A nanobody against an Actinomyces glutaredoxin domain-containing protein

The starting design was a nanobody that sat across a helix and a neighbouring strand of its target, a glutaredoxin domain-containing protein from Actinomyces. All structures and outcomes here were computed predictions, untested by experiment. Numbering is sequential along each chain, rather than by an antibody scheme.

Target sequence, possibly one domain of the protein: MMGTHDHRTPWLDVYTLPSCPQCEQTLHHIDHIGARHRARPLADHPDAQALAAEHHVSSAPVVVAMSPVGLVAGVWGGHRPDLIRAHLEAFSDVPSVWDETEEAAS

Starting nanobody: QVQLVESGGGLVQAGGSLRLSCAASGNIDRILFMGWYRQTPGSQRELVATIFMGYGDSAGNTNYVDSVKGRFTISGDNAKNTVYLQMSSLKPEDTAVYYCNLIGRDDSTGRLYKYWGQGTQVTVSS

In silico complex, binder last:
């Protein structure tokens, strides 16, 4: 079996600071929902630092939301469970008119 | 009930341009994400372009698949709950049904919901 996820699986790159409660909350939330992710120290990643500056992110963690093909789909700071879920839902399945409503447009 | 209506598709010559629109109607508290996908017969639906609107910044986080970078531009209008895809320098391989996707948040409950449009055909002739 080739890999555990298909090539359309999104992920989250979570760039952290030392002694960071929101980083801990974010990683705990991601672990609980079972989302594909990587945790990395922000200090070791100048590309992430540049993305944070470009997107005016001023709080930790810096979260870089990655599309299944490895493109940046979003960048934000802090603990944002709403944005984490939105990112996963955007790429998590083949389109379905039944996702969160039982009725398609008539 | 939220409905997504795509428009702006059609037949165009290679090198030409089209502008797709996706308007969300109904009661939407907050749009977090809108995206465009496309599908050809016998293939999986593929991502084309995305825009994250959760910060209230309609020009914020836009991203594109490599095959359309520099040719397509996604933009949004939060006041109208509408996303656009400006397609330029169209090629025959861009021929597909284009689908709009929206993820929103109900502010009173925190619940997320996801909707798909029914699609609009784009055909690029050589």
């Amino acid at each position: 079996m080739m890999g555990t996820h298909d090539h359309r699986t999104p992920w989250l790159d979570v760039y952290t600071l030392p002694s960071c409660p929101q980083c801990e909350q974010t990683l705990h939330h991601i672990d609980h929902i079972g989302a594909r992710h990587r945790a990395r120290p922000l200090a070791d990643h100048p590309d992430a630092q540049a993305l944070a500056a470009e997107h005016h992110v001023s709080s930790a963690p810096v979260v870089v939301a990655m599309s299944p093909v490895g493109l940046v789909a979003g960048v934000w700071g802090g603990h944002r469970p709403d944005l984490i879920r939105a990112h996963l839902e955007a790429f998590s399945d083949v389109p379905s008119v039944w996702d969160e409503t039982e009725e398609a447009a008539s | 009930q939220v409905q997504l209506v795509e428009s702006g598709g059609g037949l165009v010559q290679a090198g030409g341009s089209l502008r797709l629109s996706c308007a969300a109607s109904g009661n939407i508290d907050r749009i977090l994400f809108m995206g465009w996908y496309r599908q050809t017969p016998g293939s999986q639906r593929e991502l084309v372009a995305t825009i994250f609107m959760g910060y209230g910044d309609s020009a914020g986080n836009t991203n594109y698949v490599d095959s359309v970078k520099g040719r397509f531009t996604i933009s949004g209008d939060n006041a109208k709950n509408t996303v656009y895809l400006q397609m330029s320098s169209l090629k025959p391989e861009d021929t597909a049904v284009y689908y709009c996707n929206l993820i929103g948040r109900d502010d009173s409950t925190g619940r997320l919901y996801k909707y798909w449009g029914q699609g609009t055909q784009v055909t690029v002739s050589s």

In CDR1, Leu32 lay against target Asp82 and Ala86, and Phe33 against Ala90. In CDR2, Phe52 met target Ala73 and His87, while Tyr55 covered Trp76 and Leu83. CDR3 followed the helix, with Ile103 on target Ala86, Glu89 and Ala90, Arg105 at Asp82, Leu112 at Arg85, and Lys114 salt-bridged to Glu89. From the framework, Tyr37 and Asn63 hydrogen-bonded to the target backbone, and Leu47 rested on target Phe91.

Each design was built from, and compared with, the best so far, called the reference. Edits, always to the nanobody, came in groups, so no outcome isolated a single one.

Design 1 carried Phe33Glu and Thr50Tyr, and was predicted to associate less readily than the reference. No reliable pose emerged. Glutamate replaced a ring on target Ala90 with a charge that a methyl group cannot satisfy, while tyrosine added bulk where Thr50 had only grazed target Ala73.

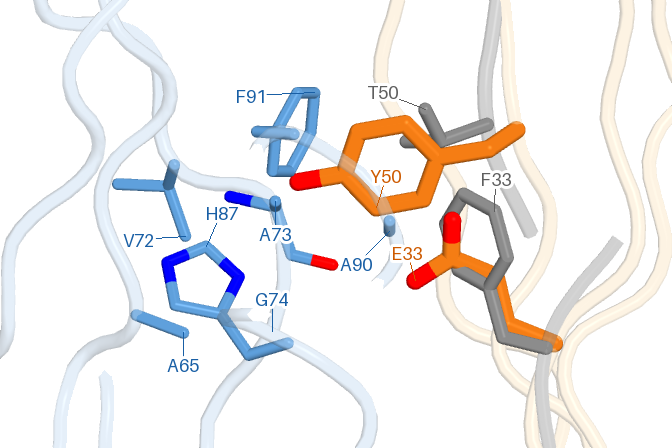
Phe33Glu and Thr50Tyr on the earlier pose near target Ala73 and Ala90, with old side chains gray, new ones orange and target residues blue. Each close-up shows one of several predicted models, with close polar atoms joined by dashes; the text counts only contacts that most of the models share.

Design 2 combined Phe52Ser and Tyr55Met. The verdict was a predicted loss, and the nanobody could not be placed with confidence. Both CDR2 rings were gone, one from target Ala73 and His87, the other from Trp76 and Leu83. Small, polar serine probably left much of its patch uncovered.

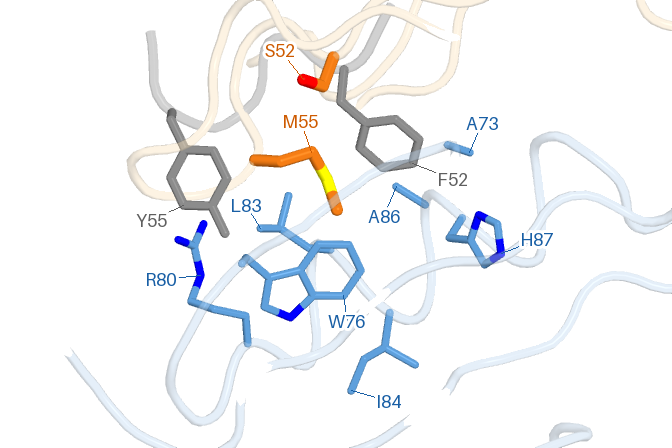
Phe52Ser and Tyr55Met on the earlier pose, with target Ala73, Trp76, Leu83 and His87.

For design 3, with Phe33Leu and Phe52Ser, the model expected binding to fall. Leucine kept hydrophobic character opposite target Ala90, yet the pose was again uncertain. Serine at 52, shared with design 2, was a plausible cause.

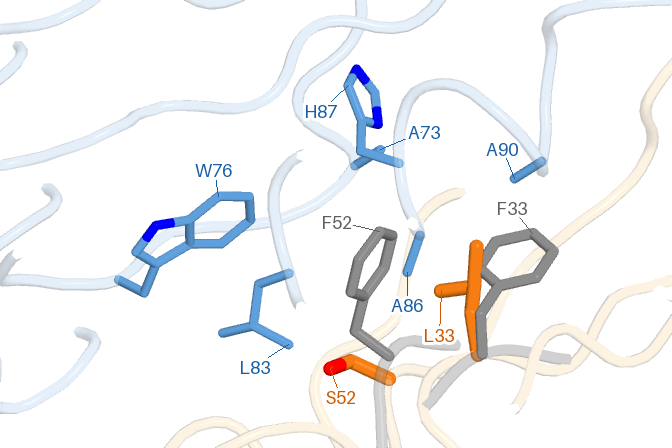
Phe33Leu and Phe52Ser on the earlier pose, with target Ala73, His87 and Ala90.

Design 4 brought Phe52Leu, Gly54Val, Tyr55Asn and Arg111Glu, and was predicted to bind far more tightly. The pose shifted. Leu52 left target Ala73 and His87 for Gly74, Trp76 and Leu83, and Val54 joined it on Trp76 and Leu83, where glycine had made no lasting contact. Asn55 gave up that patch and just reached target Arg80. Two compact aliphatic side chains apparently covered the hydrophobic surface better than the tyrosine had. Position 111 stayed off the interface, while Arg105 gained a salt bridge to target Asp82. This became the reference, carrying all four edits forward.

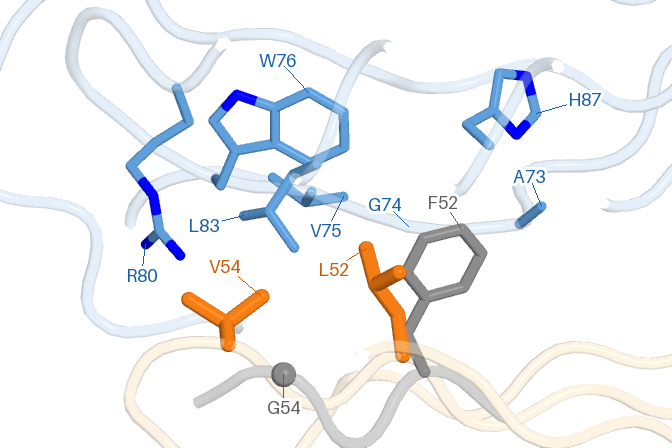
Phe52Leu and Gly54Val with target Gly74, Trp76, Arg80 and Leu83.

Design 5, with Leu32Phe and Asn55Phe, was predicted to associate far less readily. Its placement was unresolved. One ring may have been too large for Leu32's place on target Asp82 and Ala86, and the other removed a polar group near target Arg80.

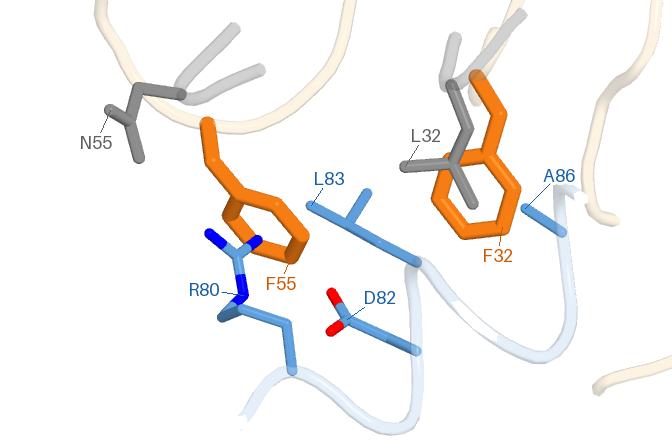
Leu32Phe and Asn55Phe with target Arg80, Asp82 and Ala86.

Design 6 paired Leu52Phe with Ile103Lys. The verdict was a large predicted loss, without a dependable pose. Phenylalanine enlarged the side chain fitted against target Gly74, Trp76 and Leu83. Lysine might in principle have paired with target Glu89, but it also brought charge to the alanines that Ile103 had covered.

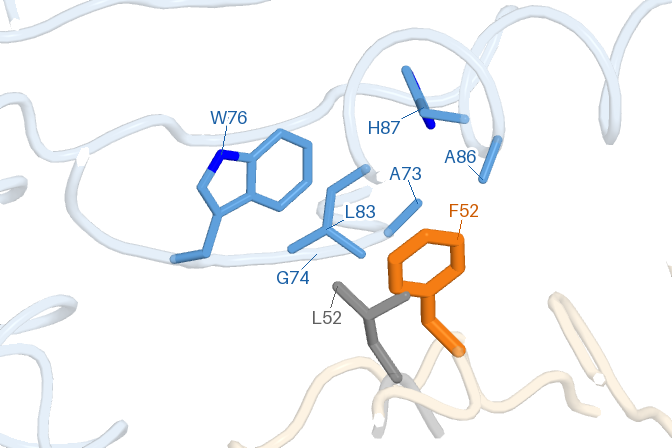
Leu52Phe with target Gly74, Trp76 and Leu83.

For design 7, with Leu32Tyr, Thr50Glu, Leu52Phe and Leu112Phe, the model expected binding to fall sharply. It found no convincing arrangement. Three interface leucines had become aromatic, including Leu112 on target Arg85 and Ala86, and a charge had arrived near target Ala73. Crowding was one reasonable explanation.

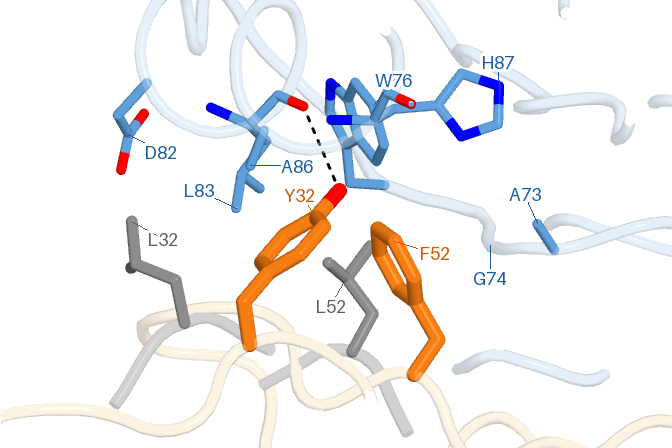
Leu32Tyr and Leu52Phe with target Trp76, Asp82, Leu83 and Ala86.

Design 8 introduced Thr50Lys and Met53Thr, and was predicted to bind much more loosely. No pose was trustworthy. The old residues had only brushed target Ala73 and Leu83, respectively, so lost contacts explained little. Tyrosine, glutamate and lysine at 50 were all larger than threonine, suggesting limited room there.

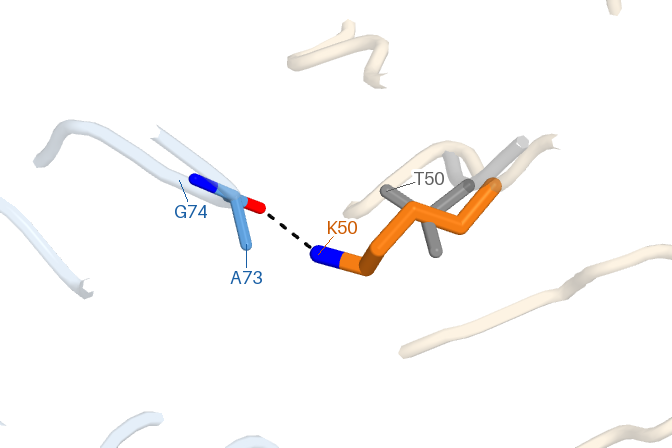
Thr50Lys beside target Ala73 and Gly74.

Design 9, with Leu52Glu and Lys114Met, was predicted to associate much less readily. The complex was poorly defined. Glutamate put a charge at the hydrophobic patch of target Trp76 and Leu83, and methionine lacked the amino group that had bonded to target Glu89 and Asp93.

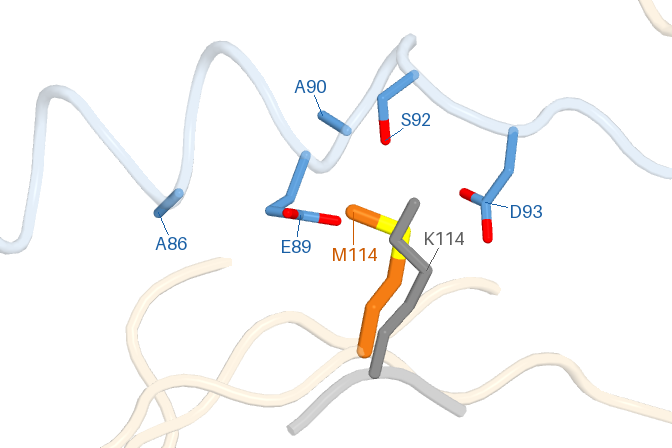
Lys114Met on the earlier pose, with target Glu89 and Asp93.

Design 10 combined Phe33Leu and Leu52Ser. The verdict was a heavy predicted loss, with no settled pose. Leucine could still offer target Ala90 a nonpolar surface, but serine was probably too small and polar to replace Leu52 on target Trp76 and Leu83.

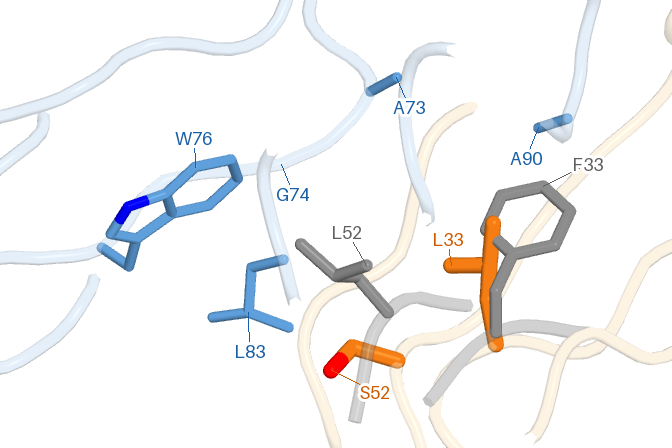
Phe33Leu and Leu52Ser on the earlier pose, with target Trp76, Leu83 and Ala90.

For design 11, with Phe33Val and Gly104Ile, the model expected binding to rise. Valine touched target Ala86 as well as Ala90, suggesting that a short, branched side chain let the helix nestle closer. Ile104, like the glycine, made no persistent target contact, though it may have stiffened CDR3. The pose moved, bringing Asn61 onto target Gly74 and Arg105 against Asp82, while Asn63 lost its packing on target Val72 and Lys114 its salt bridge to Asp93. This became the reference.

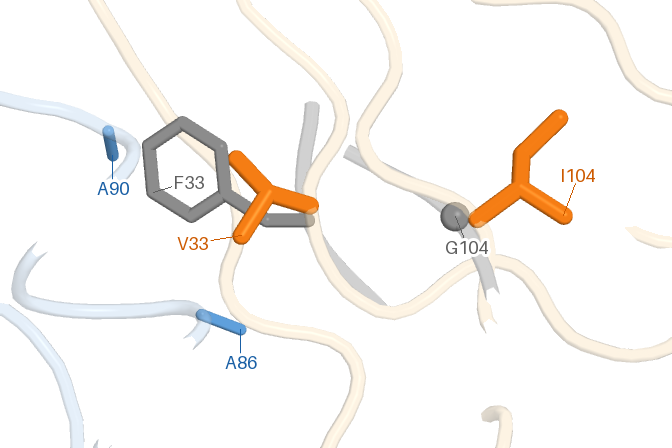
Phe33Val and Gly104Ile with target Ala86 and Ala90.

Design 12 carried Val33Ser and Lys114Asn, and was predicted to be far looser. Its pose was undetermined. Serine withdrew nonpolar surface from target Ala86 and Ala90, and asparagine, shorter and uncharged, may have been unable to keep Lys114's hydrogen bond to the backbone of target Glu89.

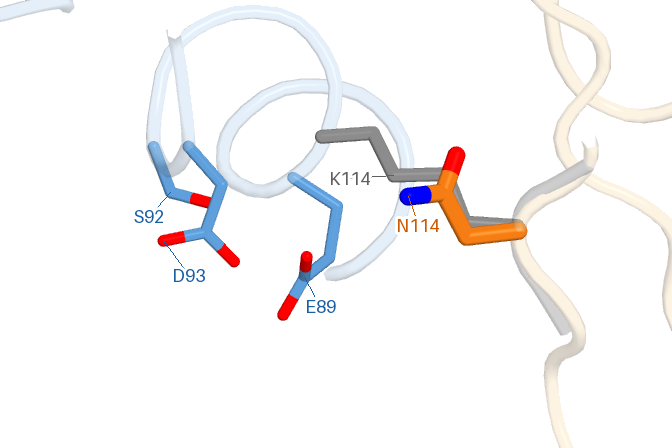
Lys114Asn on the earlier pose, with target Glu89, Ser92 and Asp93.

Design 13, with Leu52Phe and Val54Ile, was predicted to associate far less readily. Ile54 kept valine's partners, target Trp76 and Leu83. Phe52 kept Trp76 but left Leu83 for target Ala73, Gly74 and His87, much as in the starting design. The pose shifted, and framework Arg45 lost contact with target Pro95. The ring's wider reach apparently came with a poorer overall fit.

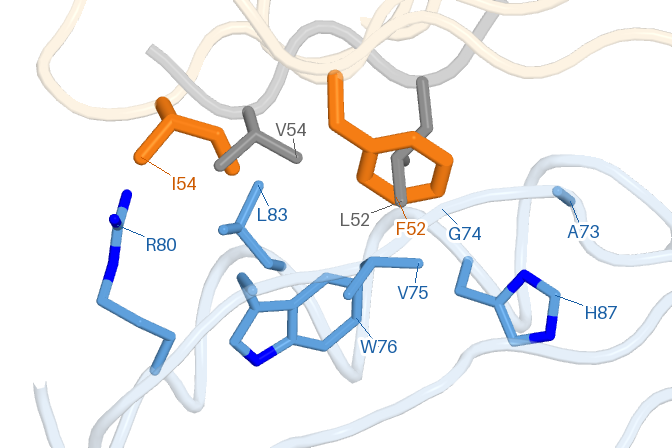
Leu52Phe and Val54Ile with target Ala73, Trp76, Leu83 and His87.

Design 14 brought Asn55Tyr, Ala59Glu, Gly110Ile and Lys114Arg. The verdict was a large predicted loss. In a shifted pose, Tyr55 lay on target Ala65, Ala73, Gly74, Trp76 and His87, hydrogen-bonding to the histidine. Glu59 grazed target Leu71, and Arg114 met target Pro95 and salt-bridged to Glu89. However, the backbone hydrogen bond from position 110 to target Arg85 disappeared. The framework also slid, with Tyr37 losing its bond to target Ala90, Thr50 gaining one, and Leu47 leaving target Phe91 for Asp93. The new contacts seemingly did not repay the displaced ones.

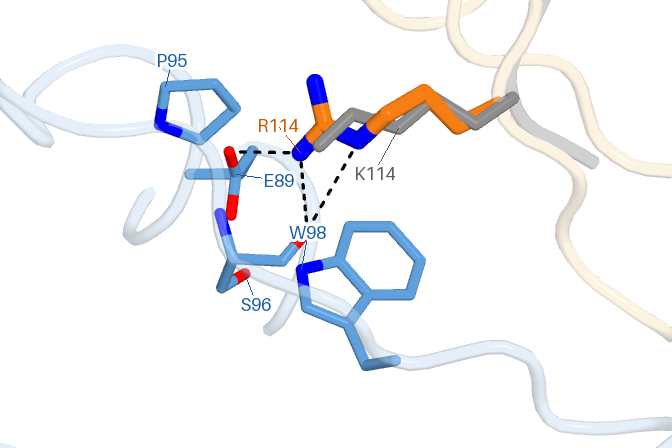
Lys114Arg, with the old binder laid onto the new pose, beside target Glu89 and Pro95.

For design 15, with Val33Ala and Arg105His, the model expected binding to fall. Alanine no longer held target Ala86 and Ala90, and histidine lost arginine's packing and salt bridge with target Asp82. Both were probably too short. As the pose adjusted, Arg30 took over that salt bridge, though close to the like charge of target Arg80. Lys114 gained a bond to the backbone of target Ser92, and Arg45 left target Pro95.

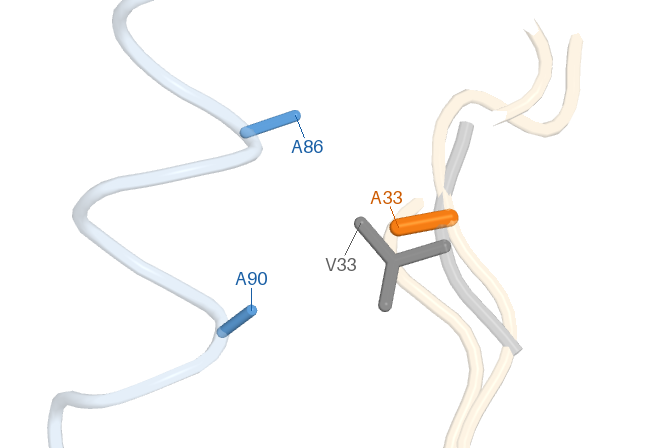
Val33Ala with target Ala86 and Ala90.

Design 16 paired Arg30Thr with Met53Val, and was predicted to bind more tightly. Position 30 had no stable target contact before or after, and position 53 still only skimmed target Leu83, so their own contacts did not explain the gain. Asn55, however, now hydrogen-bonded to target Arg80, perhaps because the β-branched residues steadied the loops. This became the reference.

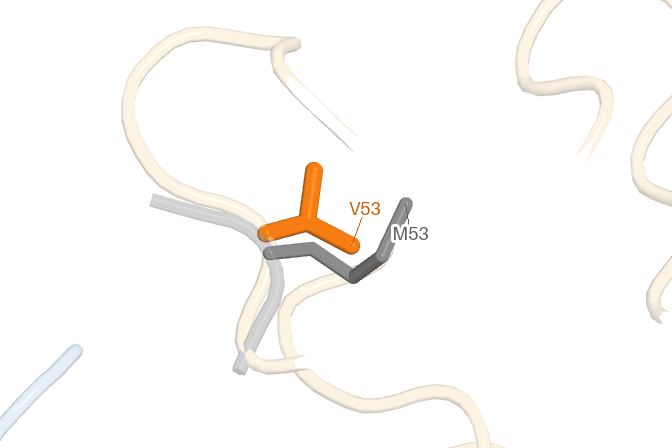
Met53Val, with no target residue near enough to be drawn.

Design 17, with Ile103Pro and Leu112Gly, was predicted to associate much less readily. No credible pose remained. Ile103 had covered target Glu89 and Ala90, and Leu112 target Arg85 and Ala86. Proline and glycine offered less surface for that packing and could also have reshaped CDR3.

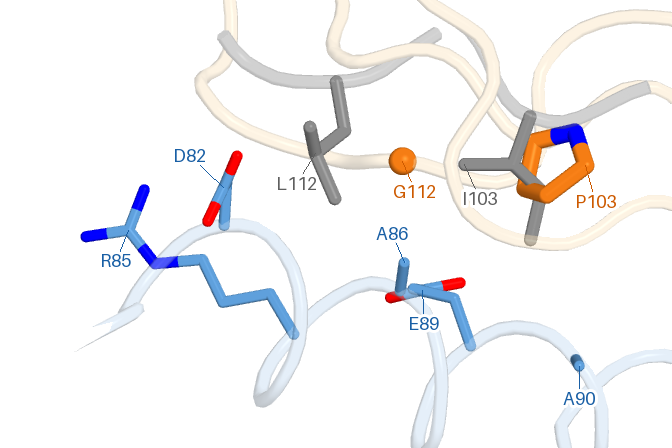
Ile103Pro and Leu112Gly on the earlier pose, with target Arg85, Ala86, Glu89 and Ala90.

Design 18 combined Leu32His, Val54Ser, Arg105Tyr and Lys114Arg. The verdict was a steep predicted loss, with the placement in doubt. Polar residues replaced the hydrophobic ones on target Ala86 and on Trp76 and Leu83. Tyrosine removed a like charge near target Arg80, but also the salt bridge to Asp82. Arg114 retained the charge suited to target Glu89.

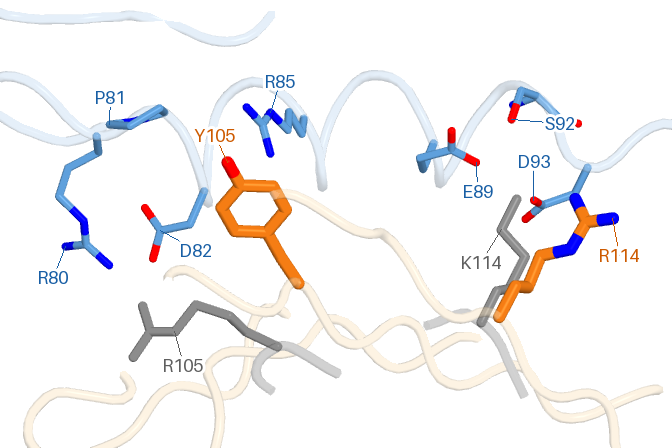
Arg105Tyr and Lys114Arg on the earlier pose, with target Arg80, Asp82 and Glu89.

The best overall was design 16, predicted to bind far better than the start, with a confidently modelled interface. It carried Arg30Thr, Phe33Val, Phe52Leu, Met53Val, Gly54Val, Tyr55Asn, Gly104Ile and Arg111Glu.

Final nanobody: QVQLVESGGGLVQAGGSLRLSCAASGNIDTILVMGWYRQTPGSQRELVATILVVNGDSAGNTNYVDSVKGRFTISGDNAKNTVYLQMSSLKPEDTAVYYCNLIIRDDSTGELYKYWGQGTQVTVSS

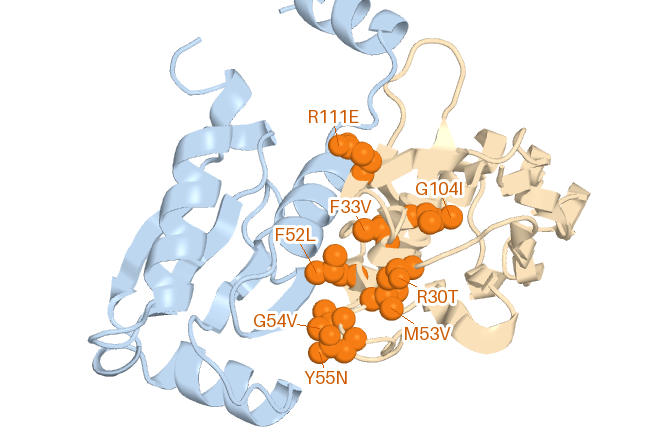
The whole final complex, with the target pale blue, the nanobody pale orange and side chains that differ from the start as orange spheres.

Taken together, the predictions favored compact aliphatic side chains at the centre of this interface. Leu52 and Val54 covered target Trp76 and Leu83, while Leu32, Val33, Ile103 and Leu112 lined the helix around target Ala86 and Ala90. At the edges they favored matched polar groups, with Asn55 at target Arg80, Arg105 at Asp82 and Lys114 at Glu89. The framework contributed through Tyr37 at the backbone of target Ala90, Leu47 on Phe91, and Asn61 at His55 and the backbone of Val75.

With the caution that edits never came singly, the predictions argued against larger or charged residues at 50, rings at 32, and small polar or charged residues at the hydrophobic contacts. They also disfavored replacing Arg105 or Lys114 and, once CDR2 had repacked, returning rings to 52 or 55. Close fit with modest side chains appeared to suit this target better than added bulk.